# Designing a nanobody against hemagglutinin from Enterobacterales

The target is a hemagglutinin from Enterobacterales, possibly a single domain of it: MDPLGLSFIDIIGDAAQTTGKKYQGAEIYKITSKVKIGDATFKNGDYFYLDNLHKDHYETFSALDKSKGVFNLDGSYNERKSGKAAKRKGPGC

The starting binder is a nanobody, numbered sequentially along its chain: QVQLQESGGGLVQPGGSLRLSCAASGFISSLKLVGWFRQAPGKEREFVAASFSKSGRTNYADSVKGRFTISTDNAKNTVYLQMNSLNSGDTAVYYCAALTVLDYGYRRPETYDYWGQGTQVTVSS

In silico complex, binder last:
């Protein structure tokens, strides 16, 4: 079964591949083709990982390590966590 | 452009099975997702199942999970919907649809760019 939330992983997983790199234990995935999630569009070079602390959301970033927001397992935008994430630079993948 | 054509609909008794086919032609290499939708008389078109072209991952509406199976034959550019344990609630026109850009809204019919003509499935006693 899919414990990570069907909508997010069904969509972004088909547009992404593993990088072989980890951030604080979480596998880093790189976007390899365009995908739309709500009002957000992800493109080649963007990347994401599943939060290792609570495993209840995804952190997403542009290729230039700018946050592209936090998404819940069901693919919805997490406005509160996204506001905090916008103040941080990504892990540099 | 992409063309989709469904086939395999018909009349079946409750508990019976049917397999629907969706043959794709045209720029089929551009397809990222193929979905099945259905529309019963007087109702809105609703999501049934989807198959993601690259990963082969599938997703099903709760009402059909465990009874319907989506599969693909890449050599024939055809997507199938195997429907088992059919009941009267499954009576509808079934449509296949396709997307060229992955979209979170893949469960909503208005998101899809390409549609087949539909095939009737009727479950009767």

All structures and binding outcomes here are predictions, with no experimental measurements behind them.

Trial 1. Changing Y to I at position 104, in the binder's CDR3, is expected to enhance affinity. The starting design has no reliable placement on the target. In the variant, I104 rests against target L6, S7, I37 and G75, and its backbone hydrogen-bonds to that of target K36. A compact aliphatic side chain probably fits this largely nonpolar patch more easily than a phenol ring. The variant becomes the incumbent, the design on which further changes are made.

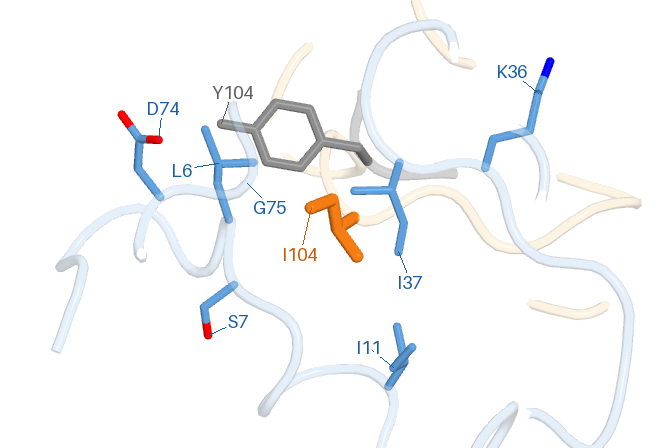
Y to I at position 104 near target L6, S7, K36, I37 and G75, with the old side chain gray, the new one orange and target residues blue. Dashes in these pictures mark polar contacts in a single prediction; the description keeps to bonds found in a majority of the models.

Trial 2. With L changed to F at position 102 in CDR3, the design ranks lower. L102 lies against target I11 and V35 and makes a main-chain hydrogen bond with target K36, whereas the variant cannot be placed with confidence. Both side chains are hydrophobic, so the difficulty may be the shape of the rigid ring. L102 stays.

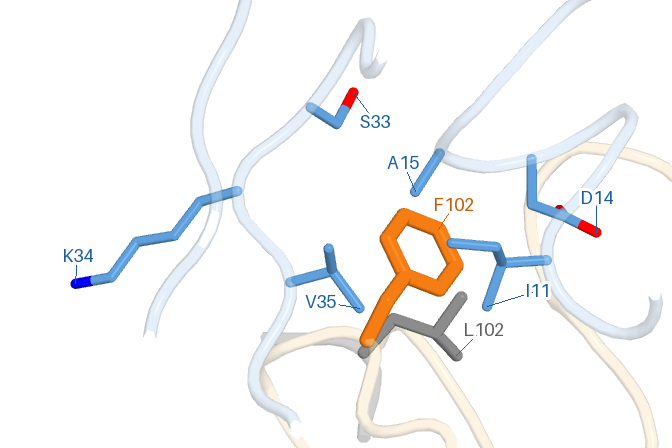
L to F at position 102, with target I11, D14, K34 and V35.

Trial 3. A change of Y to Q at position 106 in CDR3 is expected to reduce affinity greatly. Y106 leans on target D10, and with glutamine no dependable pose emerges. The broad aromatic face may supply packing that a flexible amide cannot. The tyrosine is retained.

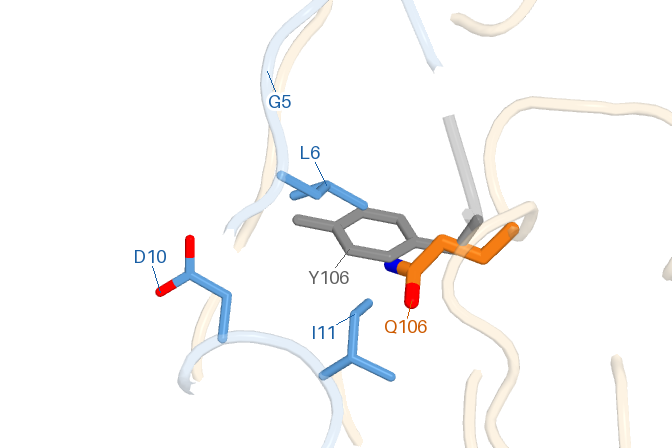
Y to Q at position 106, with target G5, L6, D10 and I11.

Trial 4. Changing F to W at position 52 in CDR2 gives a design that ranks lower. F52 contacts target D14, and W52 reaches target I11 as well, but the pose shifts. Binder R57 loses its hydrogen bond to the backbone of target I12, and binder Y106 moves from target D10 to L6 and I11. The larger ring seems to win its added contact at its neighbors' expense, and it is not kept.

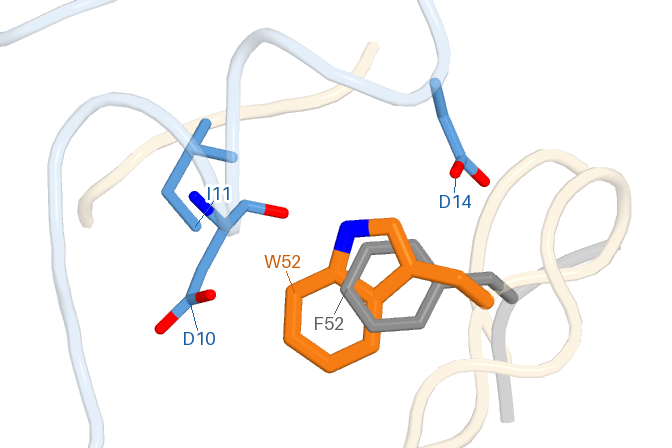
F to W at position 52, with target D10, I11 and D14.

Trial 5. When S becomes L at position 55 in CDR2, predicted affinity falls sharply. S55 hydrogen-bonds to D14, on a target helix, through both its backbone and its hydroxyl. The leucine variant has no credible docked arrangement, plausibly because its side chain offers the carboxylate no polar partner. The incumbent stands.

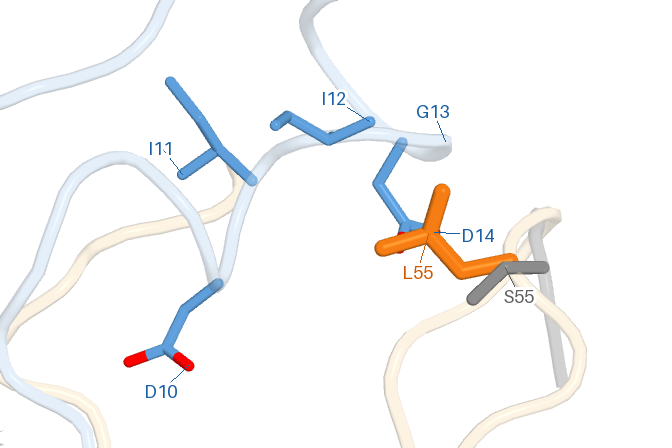
S to L at position 55, laid onto the earlier design's pose, with target D10 through D14.

Trial 6. This trial combines K to R at position 54, V to D at position 101 and I to A at position 104, and it ranks far lower. In the incumbent, K54 touches target D14 and hydrogen-bonds to it through the backbone, V101 lies along target K34 and K36, and I104 covers the patch around target I37. The variant's placement is uncertain. Lost nonpolar surface at 101 and 104 could be responsible, but the effects cannot be separated. All three changes are dropped.

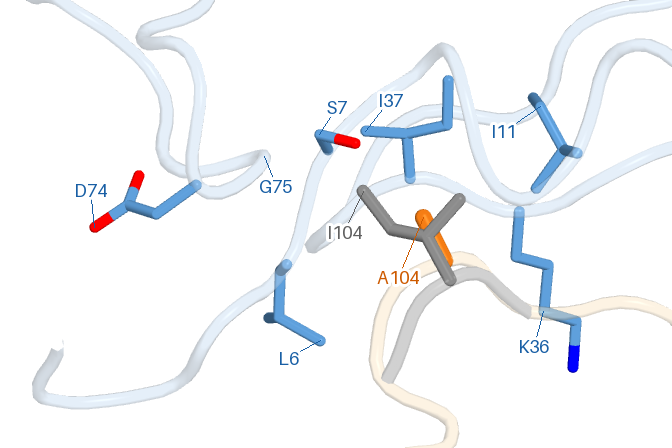
I to A at position 104, with target L6, S7, I11, K36, I37 and G75.

Trial 7. Together, R to W at position 57, L to P at position 102 and Y to N at position 106 are expected to reduce affinity steeply. The variant lacks a reliable pose. It gives up the arginine that hydrogen-bonds to the backbone of target D10 and I12, and the ring that rests on target D10. Proline may also distort the main chain that pairs with target K36. Any of these could matter, and none is carried forward.

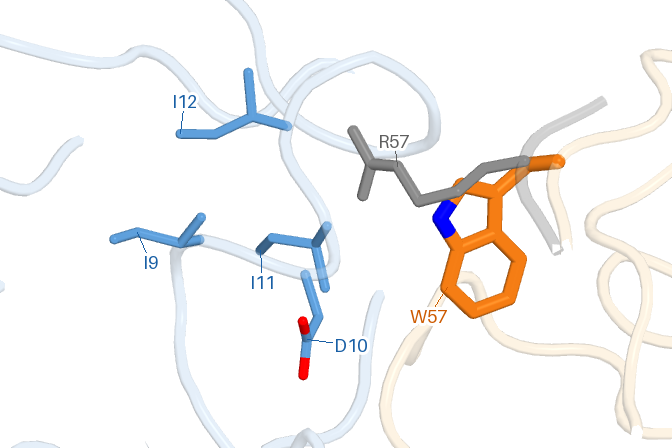
R to W at position 57, laid onto the earlier design's pose, with target I9, D10, I11 and I12.

Trial 8. Changing S to D at position 55 sends the design far down the ranking. The serine's hydrogen bonds to target D14 give way to no well-defined complex. Aspartate is small and polar, but it would face another carboxylate, so charge repulsion is a likely cause. S55 remains.

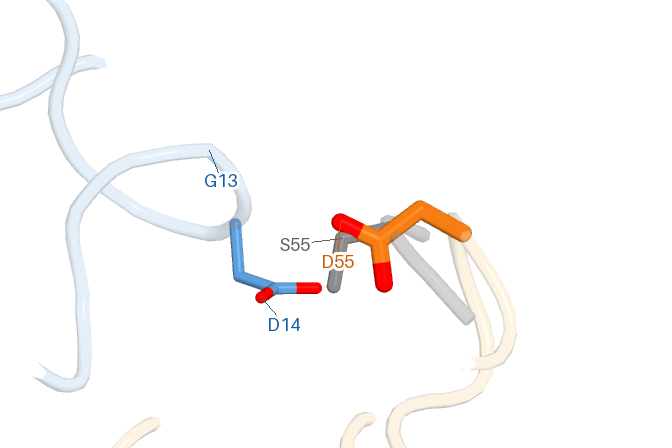
S to D at position 55, laid onto the earlier design's pose, with target G13 and D14.

Trial 9. With S changed to R at position 55, predicted affinity is essentially unchanged. R55 replaces the serine's hydrogen bonds with a salt bridge to target D14 and packing on target G13 and D14. The pose shifts, moving binder F52 from target D14 to L6 and I11 and bringing binder L102 against target A15. Binder R57 loses its bond to target I12, and binder Y106 leaves target D10. Gains and losses appear to cancel, and the incumbent holds.

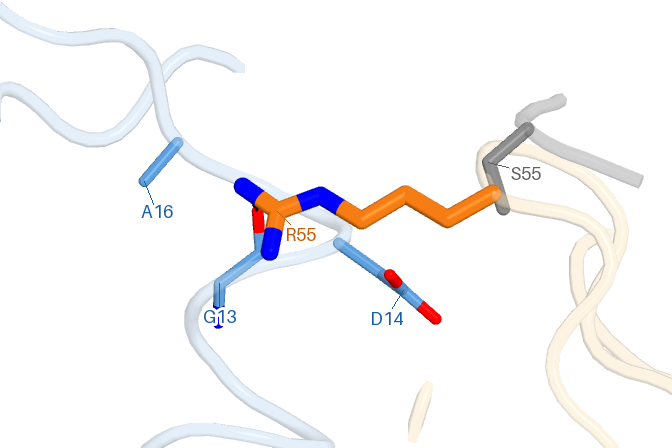
S to R at position 55, with target G13, D14 and A16.

Trial 10. A design carrying S to H at position 55, V to Y at position 101 and L to I at position 102 ranks much lower. No trustworthy pose remains. The changes disturb both the hydrogen bonding to target D14 and the side chains lining target K34, V35 and K36. Added bulk or altered branching may spoil the fit, though no single change can be blamed. The set is discarded.

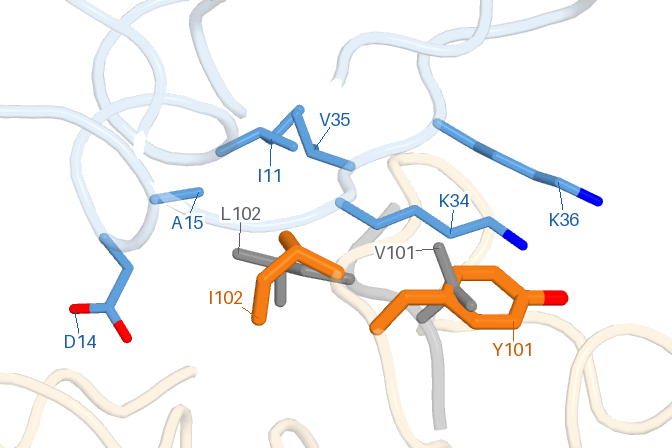
L to I at position 102 and V to Y at position 101, with target I11, D14, K34, V35 and K36.

Trial 11. Changing S to Y at position 55 is expected to reduce affinity. Y55 rests on target D14 without the serine's hydrogen bonds. Binder R57 gains a salt bridge to target D14 but loses its bond to target I12. Binder F52 and L102 pick up target I11 and A15, respectively, while binder Y106 leaves target D10. Compared with serine and arginine, tyrosine suggests that packing here is a poor substitute for a direct polar bond. It is not adopted.

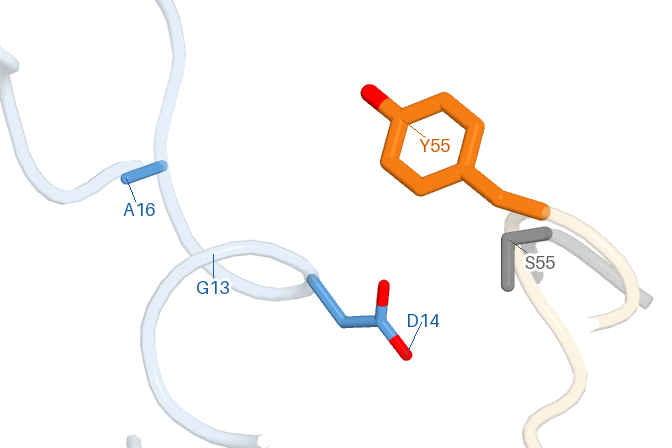
S to Y at position 55, with target G13, D14 and A16.

Trial 12. The changes S to W at position 55, I to L at position 104 and R to K at position 107 lead to a large drop in rank. The variant's position on the target is unresolved. R107 only grazes target P3 and G5, so the loss of the serine at target D14 or the reshaped side chain beside target I37 is an easier explanation, though neither is isolated. The incumbent is unchanged.

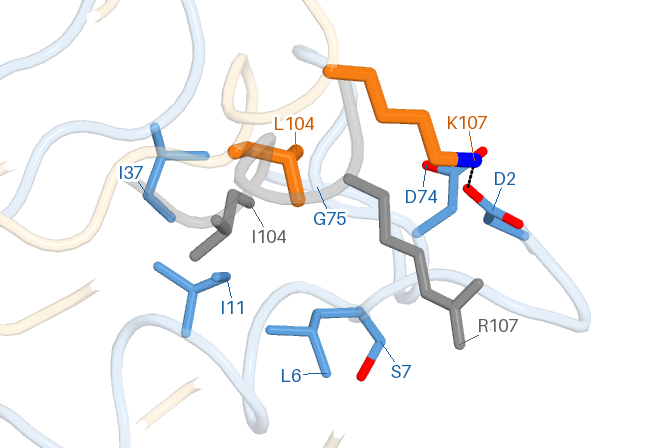
I to L at position 104 and R to K at position 107, with target D2, L6, S7, I11, I37 and G75.

Trial 13. Changing G to R at position 105 in CDR3 is expected to enhance affinity. G105 scarcely reaches target L6, whereas R105 lies against target I37 and G75, and binder I104 gains contact with target V35. No salt bridge appears for R105, so the benefit probably comes from its long side chain covering unused surface. This design becomes the incumbent.

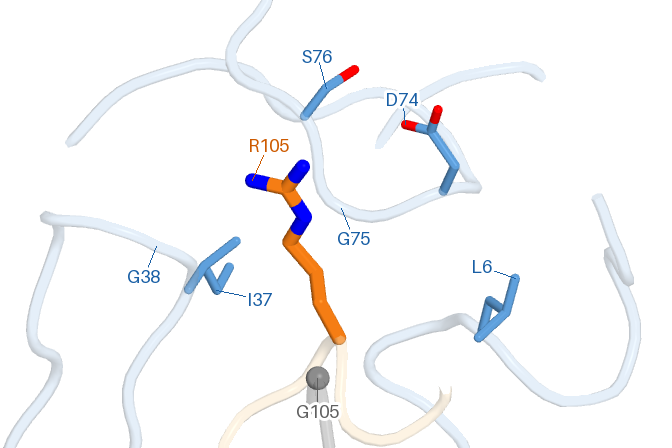
G to R at position 105, with target L6, I37, G38, D74 and G75.

Trial 14. Combining F to N at position 52, R to K at position 57 and I to A at position 104 yields a far lower rank. In the current incumbent, F52 touches target D10 and D14, R57 forms a salt bridge with target D10, and I104 sits among target S7, F8, I11, V35 and I37. The variant has no convincing pose. Lysine keeps the charge, but its different geometry and the shrinking of two hydrophobic side chains may all contribute. None of the changes is kept.

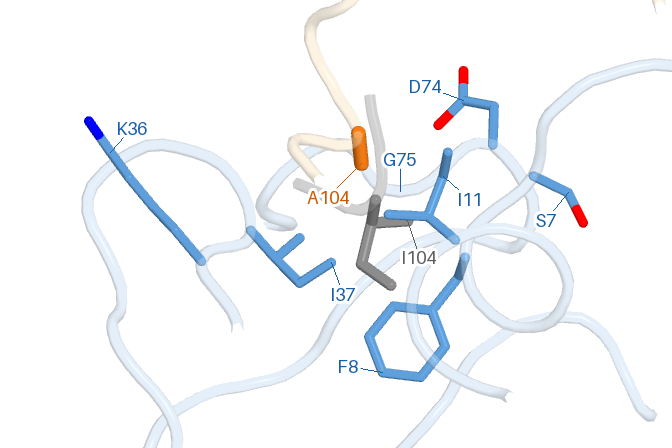
I to A at position 104, with target S7, F8, I11, K36 and I37.

Trial 15. Changing N to Q at position 59 in CDR2 leaves the ranking about level. N59 only brushes target D10, while the longer Q59 packs against it and forms a hydrogen bond. Meanwhile binder I104 loses target V35 and binder R105 loses target I37, which may offset the new bond. N59 stays.

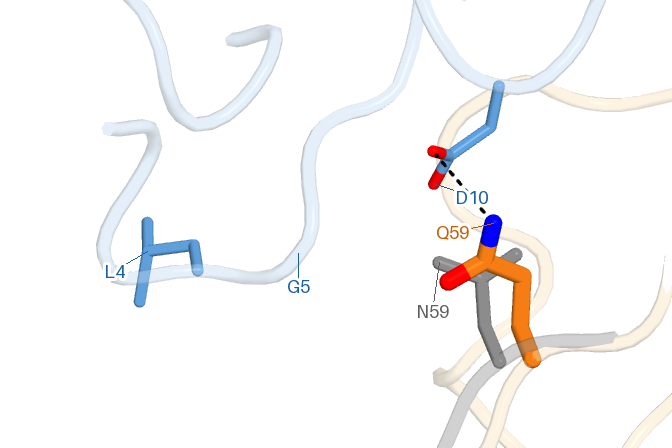
N to Q at position 59, with target L4, G5 and D10.

Trial 16. Made together, F to I at position 52, V to I at position 101 and I to N at position 104 are expected to enhance affinity greatly. The pose shifts. I52 meets target L6 instead of D10 and D14, and I101 keeps the valine's contacts with target K34 and K36. N104 touches fewer target residues than isoleucine, but retains I11, I37 and the main-chain bond with K36, and adds a hydrogen bond to the backbone of target G38.

Binder R105 leaves target I37, packs against and hydrogen-bonds to target G38, and forms a salt bridge with target D39. These polar links may outweigh the lost hydrogen bonds from binder K54 to target D14 and from binder Y106 to target D10. Credit belongs to the set, which is carried into the new incumbent.

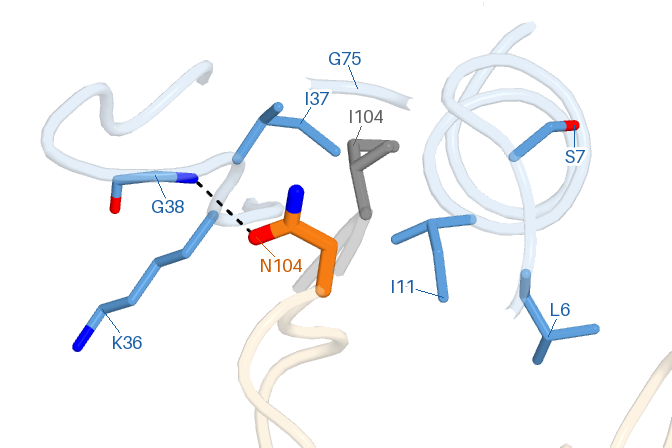
I to N at position 104, with target L6, I11, K36, I37 and G38.

Trial 17. With L changed to M at position 33 in CDR1, expected affinity is much the same. L33 makes no consistent contact with the target, while M33 reaches target I11. The contacts do not explain why this brings no gain. L33 is retained.

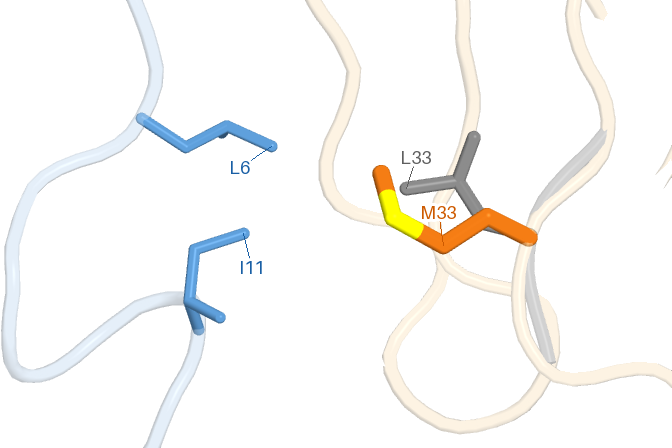
L to M at position 33, with target L6 and I11.

The best design overall comes from trial 16 and differs from the start by I52, I101, N104 and R105. It ranks far higher than the starting design and has a confidently predicted interface.

Its sequence is: QVQLQESGGGLVQPGGSLRLSCAASGFISSLKLVGWFRQAPGKEREFVAASISKSGRTNYADSVKGRFTISTDNAKNTVYLQMNSLNSGDTAVYYCAALTILDNRYRRPETYDYWGQGTQVTVSS

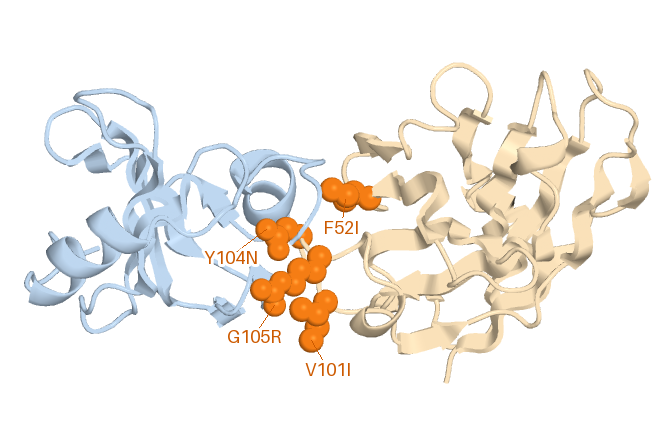
The final complex, with the target pale blue, the binder pale orange and the side chains that differ from the start as orange spheres.

The predictions favor a binder whose CDR3 runs along the target's V35 to I37 strand, with binder positions 102 and 104 hydrogen-bonding to the backbone of target K36. They favor aliphatic side chains at 101, against target K34 and K36, and leucine at 102, against target V35 and D14. Position 104 suits a medium-sized residue: isoleucine improves on tyrosine, and asparagine, alongside I52 and I101, reaches the backbone of target G38. Arginine at 105 extends the interface to target G38 and D39, while tyrosine at 106 covers target L6 and I11 and hydrogen-bonds to the L6 backbone.

In CDR2, the predictions favor polar partners for the target's acidic helix: serine at 55 for target D14, with arginine about equal, and arginine at 57 for target D10. The best design places isoleucine at 52, against target L6.

The single changes to avoid are tryptophan at 52, phenylalanine at 102, glutamine at 106, and leucine, aspartate or tyrosine at 55. Alanine at 104 and proline at 102 appear only in poorly ranked combinations, so the case against them is less certain. An added contact alone, as at positions 33 and 59, need not raise predicted affinity.